Scientist: What surface does this minibinder cover?

Colleague: A largely helical face of a Syntaxin 6/10/61 N-terminal domain-containing protein from Neoptera, where hydrophobic side chains lie among charged ones. The binder lays two helices along it. Every structure and outcome here is a computed prediction, not a measurement.

Scientist: The target sequence is: MSLEDPFFAVKDEVFKALNKTRGLYLRWRELGENCASAEAEWTTNELRNSLRSIEWDLEDLEDTINILFNRKINIFIPLII

The starting binder, our first baseline, is: SSSEEILRKLDRAEERVERLREEARRRSESYGPLSEEALENQIAMYEALAELLRDTEEALRRRQ

Predicted starting complex, target first:
Amino acid sequence: MSLEDPFFAVKDEVFKALNKTRGLYLRWRELGENCASAEAEWTTNELRNSLRSIEWDLEDLEDTINILFNRKINIFIPLII
Amino acid sequence: SSSEEILRKLDRAEERVERLREEARRRSESYGPLSEEALENQIAMYEALAELLRDTEEALRRRQ
């Protein structure tokens, strides 16, 4: 664990979400169009949940990228002169 | 074909995340500064995830 890396928590969360999404997507594809079952409904809902988790990770990534970009700009902007 | 493209995007996203995790671990061990390359890699991961999210959501909609 590193407290100096502003992306560390997001990277771990993204890795977990991708692993879950892969398994769910493969199963969802396998169940296909002809499966009208509780498993198909559960798999679809779980896949949606994993995509929502990735959407939240995108928001965190965007925030972190903006923070790092703004730090770079603020270092080089002496605005009060 | 659309299904295989989503799997390829999953592979690409995982590779980018693993690269960034390894980079972060090395930086923590050596206390190196955050580089422009590291920022570029974060943007690339953001773009890969956004693409994956869009395509997978579309696949879900088409089945419904």

How does the mutant p.Leu49Gln/p.Thr56Met fare?

Colleague: It comes out far behind in the prediction. Binder Leu49 rests against target Val14, Leu18 and Leu58, and binder Thr56 against target Leu51. The mutant cannot be placed reliably. Polar glutamine probably suits that hydrophobic patch poorly, but either edit could be responsible.

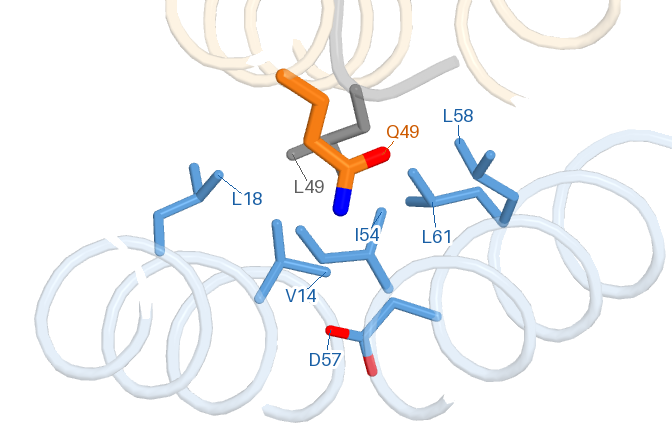
The p.Leu49Gln edit, old side chain gray and new one orange, with target residues including Val14, Leu18 and Leu58 in blue. Only one of the repeated predictions is pictured each time, with dashes for its possible hydrogen bonds; some don't hold up in repeat predictions, and the text doesn't count them.

Scientist: What about p.Glu4Leu/p.Glu14Asn/p.Leu49Glu?

Colleague: It ranks far lower. Binder Glu4 and Glu14 form salt bridges with target Arg29 and Arg22, respectively, which neutral replacements cannot keep. The new pose is uncertain, but losing those pairs and bringing a charge to the hydrophobic patch could both hurt.

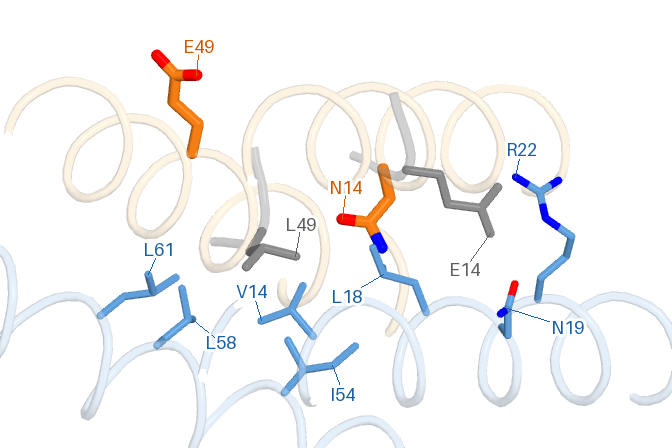
The p.Leu49Glu and p.Glu14Asn edits, overlaid on the baseline pose, with target Val14, Leu18, Arg22 and Leu58.

Scientist: And p.Leu39Phe/p.Leu60Phe?

Colleague: Predicted binding is reduced. Binder Leu39 meets target Ile65, while binder Leu60 meets target Trp28 and Leu47. Rigid rings may fit less well at one or both sites, though there is no dependable pose to check.

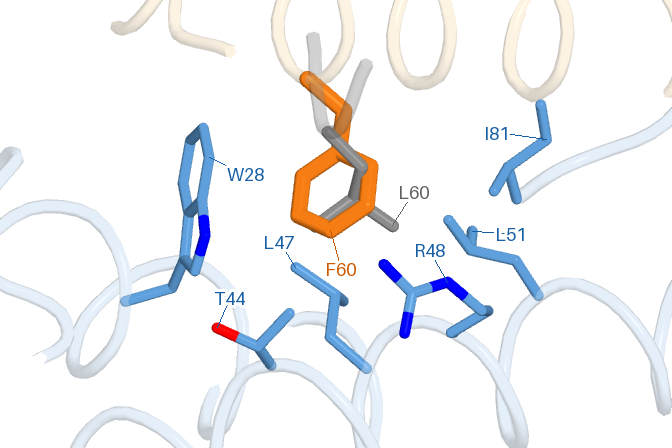
The p.Leu60Phe edit with target Trp28, Leu47 and Leu51.

Scientist: What does p.Leu52Lys do alone?

Colleague: It is predicted to diminish binding sharply, leaving the placement unresolved. Binder Leu52 only grazes target Leu18, so its contacts don't explain so large an effect.

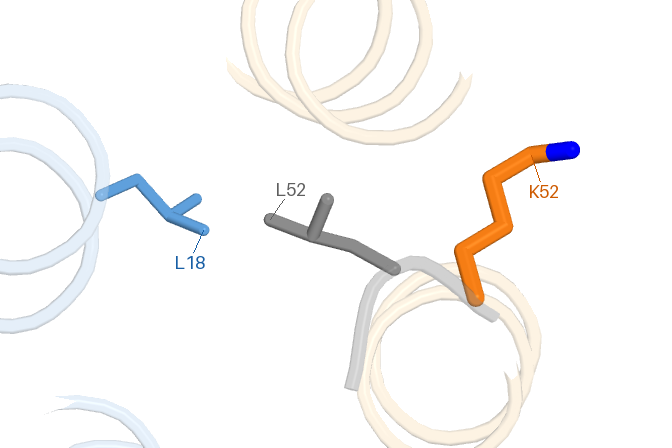
The p.Leu52Lys edit with target Leu18.

Scientist: How about p.Leu39Tyr/p.Arg63Met?

Colleague: That pair is computed to be unfavorable. Binder Arg63 lies against target Trp28 and Gly32 and hydrogen-bonds to their backbone, which methionine's side chain cannot reproduce. Tyrosine also adds bulk near target Ile65. Either might matter, and the new contacts are uncertain.

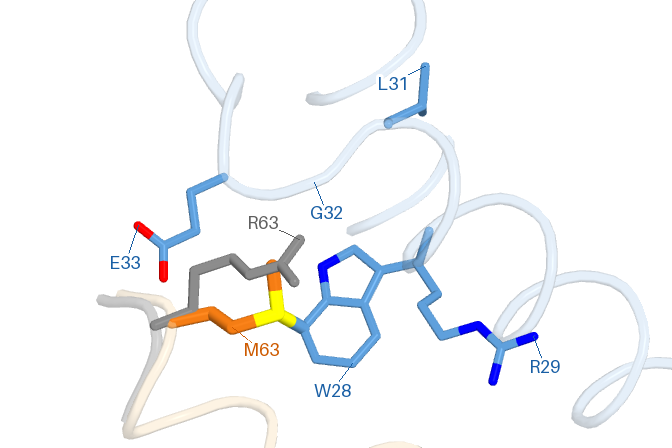
The p.Arg63Met edit with target Trp28 and Gly32.

Scientist: Where does p.Asp11Gln/p.Val17Glu/p.Ile43Tyr land?

Colleague: It ranks lower, without a trustworthy pose. In the baseline, binder Asp11 pairs with target Arg22, while binder Val17 and Ile43 touch target Phe15 and Ile65, respectively. A lost salt bridge, a charge beside a nonpolar ring and extra bulk are all plausible costs.

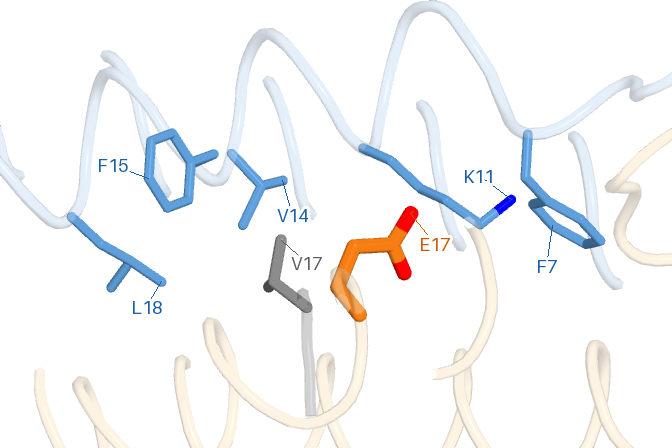
The p.Val17Glu edit, overlaid on the baseline pose, with target Val14, Phe15 and Leu18.

Scientist: And p.Ala13Lys/p.Leu34Lys/p.Arg63Leu?

Colleague: It comes out behind in the prediction, its placement unclear. Binder Ala13 sits against target Leu18, where lysine may be too long and polar, and binder Leu34, in the loop, has no consistent partner. Leucine at binder position 63 cannot make arginine's hydrogen bonds. These effects can't be separated.

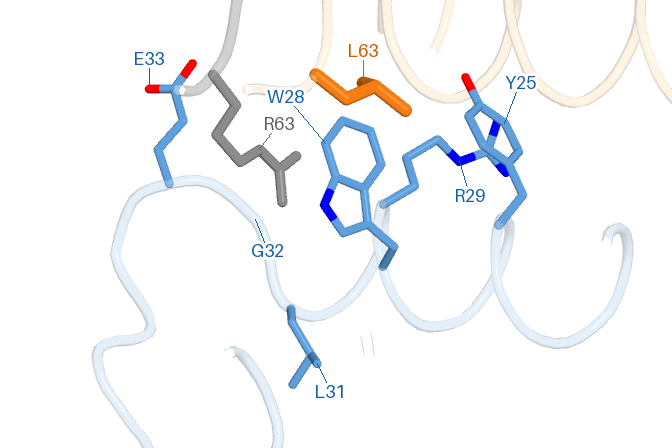
The p.Arg63Leu edit, overlaid on the baseline pose, with target Trp28 and Gly32.

Scientist: What happens with p.Leu52Ala?

Colleague: Predicted binding is greatly reduced, and no reliable arrangement emerges. Since both lysine and alanine do poorly where leucine merely brushes target Leu18, I infer that binder Leu52 may help hold the binder's own helices together.

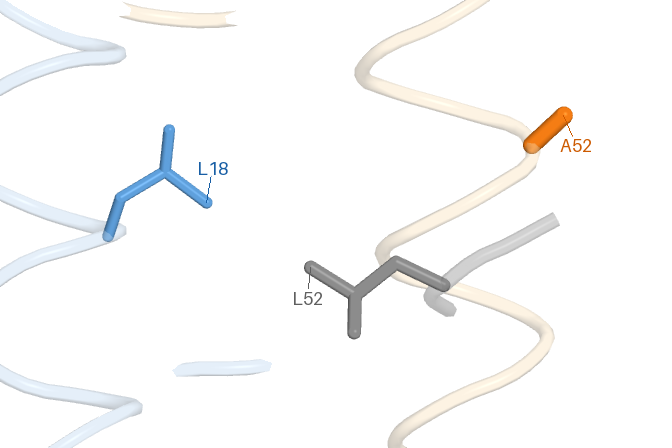
The p.Leu52Ala edit, overlaid on the baseline pose, with target Leu18.

Scientist: And p.Thr56Ile?

Colleague: It comes out far ahead in the prediction and becomes the baseline. Binder Thr56 touches target Leu51, whereas isoleucine reaches both Leu47 and Leu51. It keeps threonine's branched shape but replaces the hydroxyl with hydrocarbon, which probably suits those leucines better. Elsewhere, binder Leu39 gains contact with target Arg71.

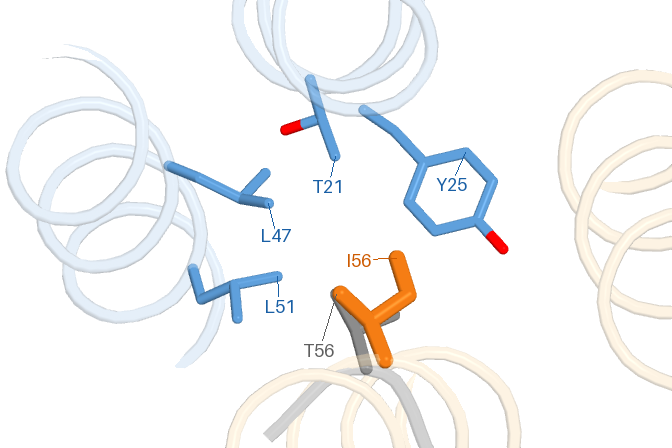
The p.Thr56Ile edit with target Leu47 and Leu51.

Scientist: How does p.Glu40Trp/p.Arg63Val compare?

Colleague: It ranks far lower. Binder Glu40 forms a salt bridge with target Arg71, and binder Arg63 hydrogen-bonds to the backbone of target Trp28. Neither replacement side chain can do the same, a likely cost, although the mutant's pose is unsettled.

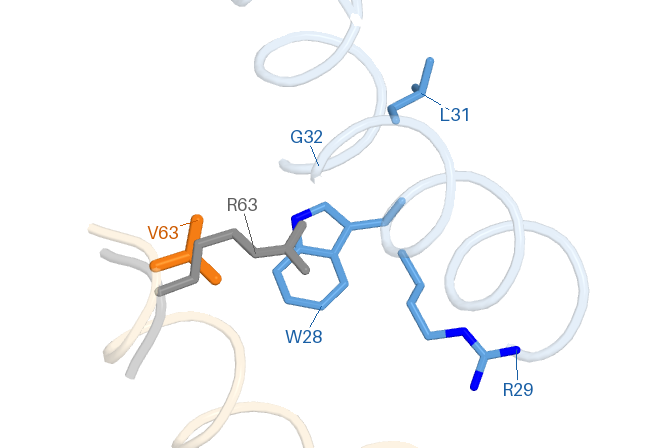
The p.Arg63Val edit with target Trp28 and Gly32.

Scientist: What about p.Leu10Thr/p.Ser28Leu?

Colleague: It is computed to be strongly unfavorable. Binder position 10 still touches target Arg22, and binder position 28 goes from skimming target Glu4 to lying against Glu4 and Asp5. The contacts don't readily explain the drop. Perhaps threonine buries less surface, or leucine is ill suited to acidic neighbours.

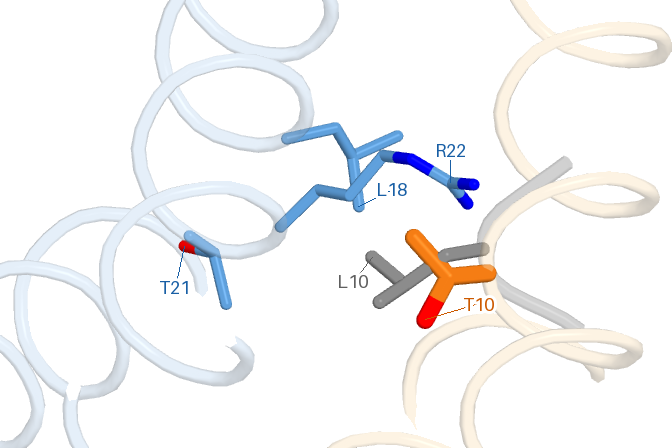
The p.Leu10Thr edit with target Leu18, Thr21 and Arg22.

Scientist: And p.Ser3Leu/p.Tyr46Ile?

Colleague: Predicted binding is improved, and both edits enter the baseline. Binder Ser3 hydrogen-bonds to target Tyr25 and Arg29; leucine bonds to the former through its backbone and leans on the latter. Binder Ile46 keeps tyrosine's contacts with target Leu58, Leu61 and Ile75, but loses Ile73 and the hydrogen-bonded Glu62. A compact hydrophobe may fit better there, though neither edit is isolated.

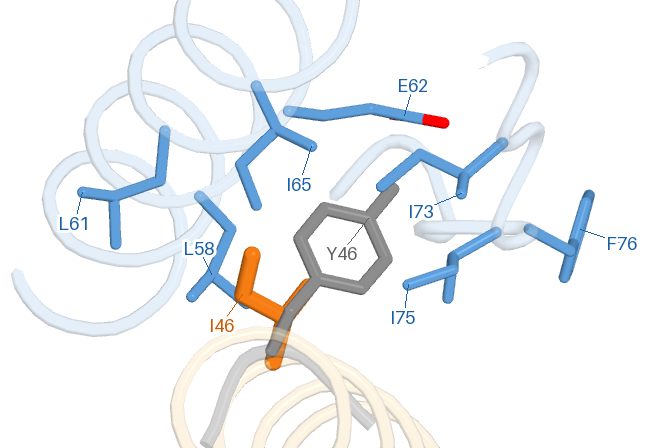
The p.Tyr46Ile edit with target Leu58, Leu61, Glu62 and Ile75.

Scientist: What does p.Leu3Ile/p.Leu53Gln do?

Colleague: It is predicted to diminish binding greatly. Binder Ile3 touches target Tyr25 and Arg29 without the backbone hydrogen bond. Binder Gln53 loses leucine's contact with target Ile54, while hydrogen-bonding to target Glu55 and the backbone of Pro78. Those bonds may not repay the cost of taking an amide out of water, though the other edit could contribute.

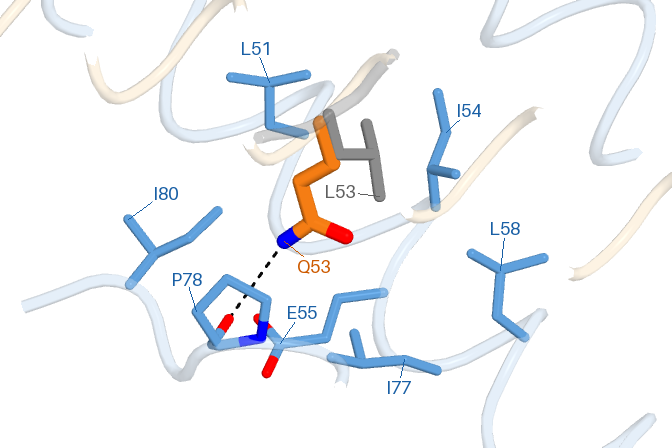
The p.Leu53Gln edit with target Leu51, Ile54, Glu55 and Pro78.

Scientist: How about p.Leu3Ser/p.Gly32Ser/p.Leu53Ile?

Colleague: It ranks far higher, and all three edits carry forward. Binder Ile53 keeps target Leu51, Ile54 and Glu55 and adds Phe76. The restored binder Ser3 hydrogen-bonds to target Arg29, while binder Ser32, like the glycine it replaces, has no lasting target contact. Fuller hydrophobic packing is a plausible reason, but the credit belongs to the combination.

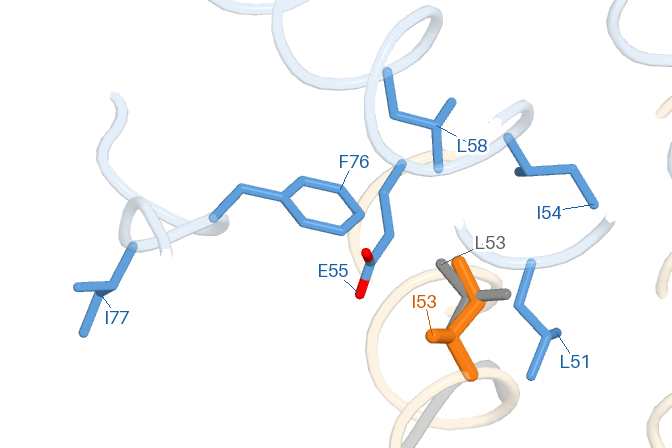
The p.Leu53Ile edit with target Leu51, Ile54, Glu55 and Phe76.

Scientist: Where does p.Leu10Phe/p.Gln42Asn land?

Colleague: Behind the baseline in the prediction. Binder Phe10 adds target Leu18 and Thr21 to leucine's partners, Arg22 and Tyr25. Binder position 42 stays against target Phe7 but switches its hydrogen bond from target Asp5 to Lys11. Binder Val17 and Leu20 lose target Leu18 and Phe7, respectively, so local gains may disturb packing elsewhere.

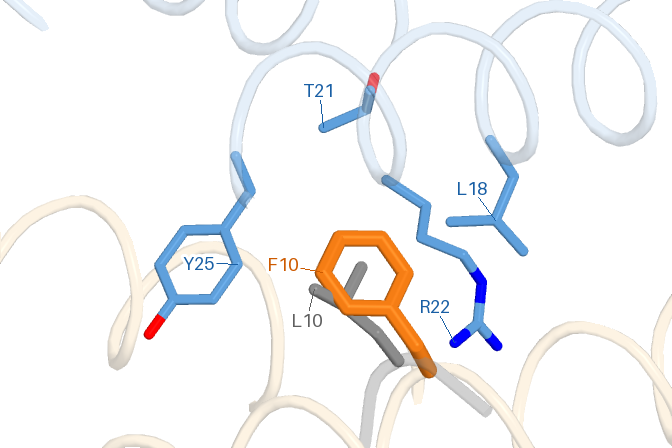
The p.Leu10Phe edit with target Leu18, Thr21, Arg22 and Tyr25.

Scientist: And p.Ile6Glu/p.Glu14Ile/p.Leu39Ile?

Colleague: It ranks lower. Binder position 6 still meets target Tyr25, now with a charge. Binder Ile14 adds target Phe15 and Asn19 but offers no negative charge to target Arg22, and binder Ile39 keeps target Phe69 while losing Ile65. Any of these could outweigh the added contacts.

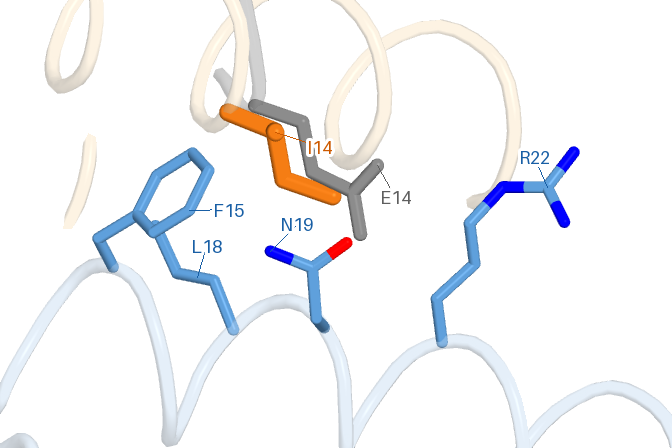
The p.Glu14Ile edit with target Phe15, Leu18, Asn19 and Arg22.

Scientist: What about p.Leu39Met?

Colleague: Predicted binding is essentially unchanged, so the baseline keeps leucine. Both side chains touch target Ile65 and Phe69, suggesting that flexible methionine can fill the same role.

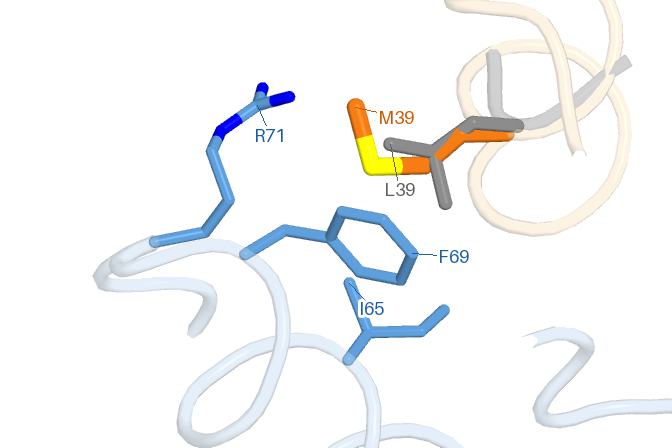
The p.Leu39Met edit with target Ile65, Phe69 and Arg71.

Scientist: And p.Glu14His/p.Ala24Leu/p.Ile46Trp?

Colleague: It comes out far behind in the prediction. Binder His14 trades target Leu18 and Arg22 for Phe15 and a hydrogen bond to Asn19. Binder Leu24 keeps alanine's partners, target Phe8 and Lys11. Binder Trp46 spreads to target Phe7, Lys11, Leu58 and Ile65 but loses Phe76. The added bulk may shift how the helices sit, though no single edit can be blamed.

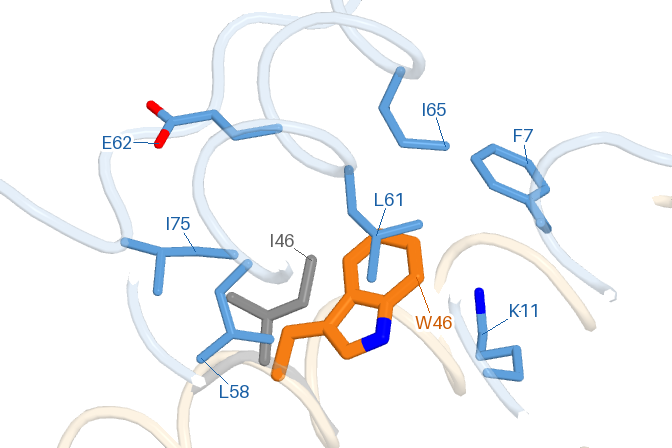
The p.Ile46Trp edit with target Phe7, Lys11, Leu58, Leu61, Ile65 and Ile75.

Scientist: Which design ranks highest overall?

Colleague: The one differing from the start by p.Gly32Ser/p.Tyr46Ile/p.Leu53Ile/p.Thr56Ile. It ranks far above the start, with a confidently predicted interface.

Its sequence is: SSSEEILRKLDRAEERVERLREEARRRSESYSPLSEEALENQIAMIEALAELIRDIEEALRRRQ

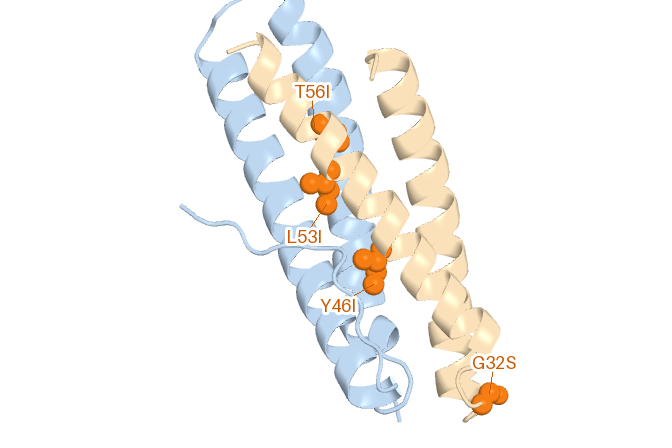
The whole final complex, target pale blue and binder pale orange, with side chains that differ from the start as orange spheres.

Scientist: So what does this target want from a binder?

Colleague: The predictions favor medium-sized aliphatic side chains along the binder's second helix. Binder Ile56 against target Leu47 and Leu51 has the clearest support, along with keeping binder Leu52. Leucine or methionine serves at binder position 39. Combined edits also point to binder Ile46 by target Leu61 and Ile75, binder Leu49 by target Leu18 and Leu58, binder Ile53 by target Ile54 and Phe76, and binder Leu60 by target Trp28. On the first helix, binder Leu10 and Val17 continue that nonpolar face.

Around it, the favored design sets binder Glu4, Asp11 and Glu40 against target Arg29, Arg22 and Arg71, respectively, and binder Arg63 against the backbone of target Trp28. The predictions lean against polar side chains at binder positions 49 and 53, bulky rings at 10, 39, 46 and 60, and removing those charged partners, although that evidence all comes from combined edits. Touching more of the target does not by itself make a design rank higher.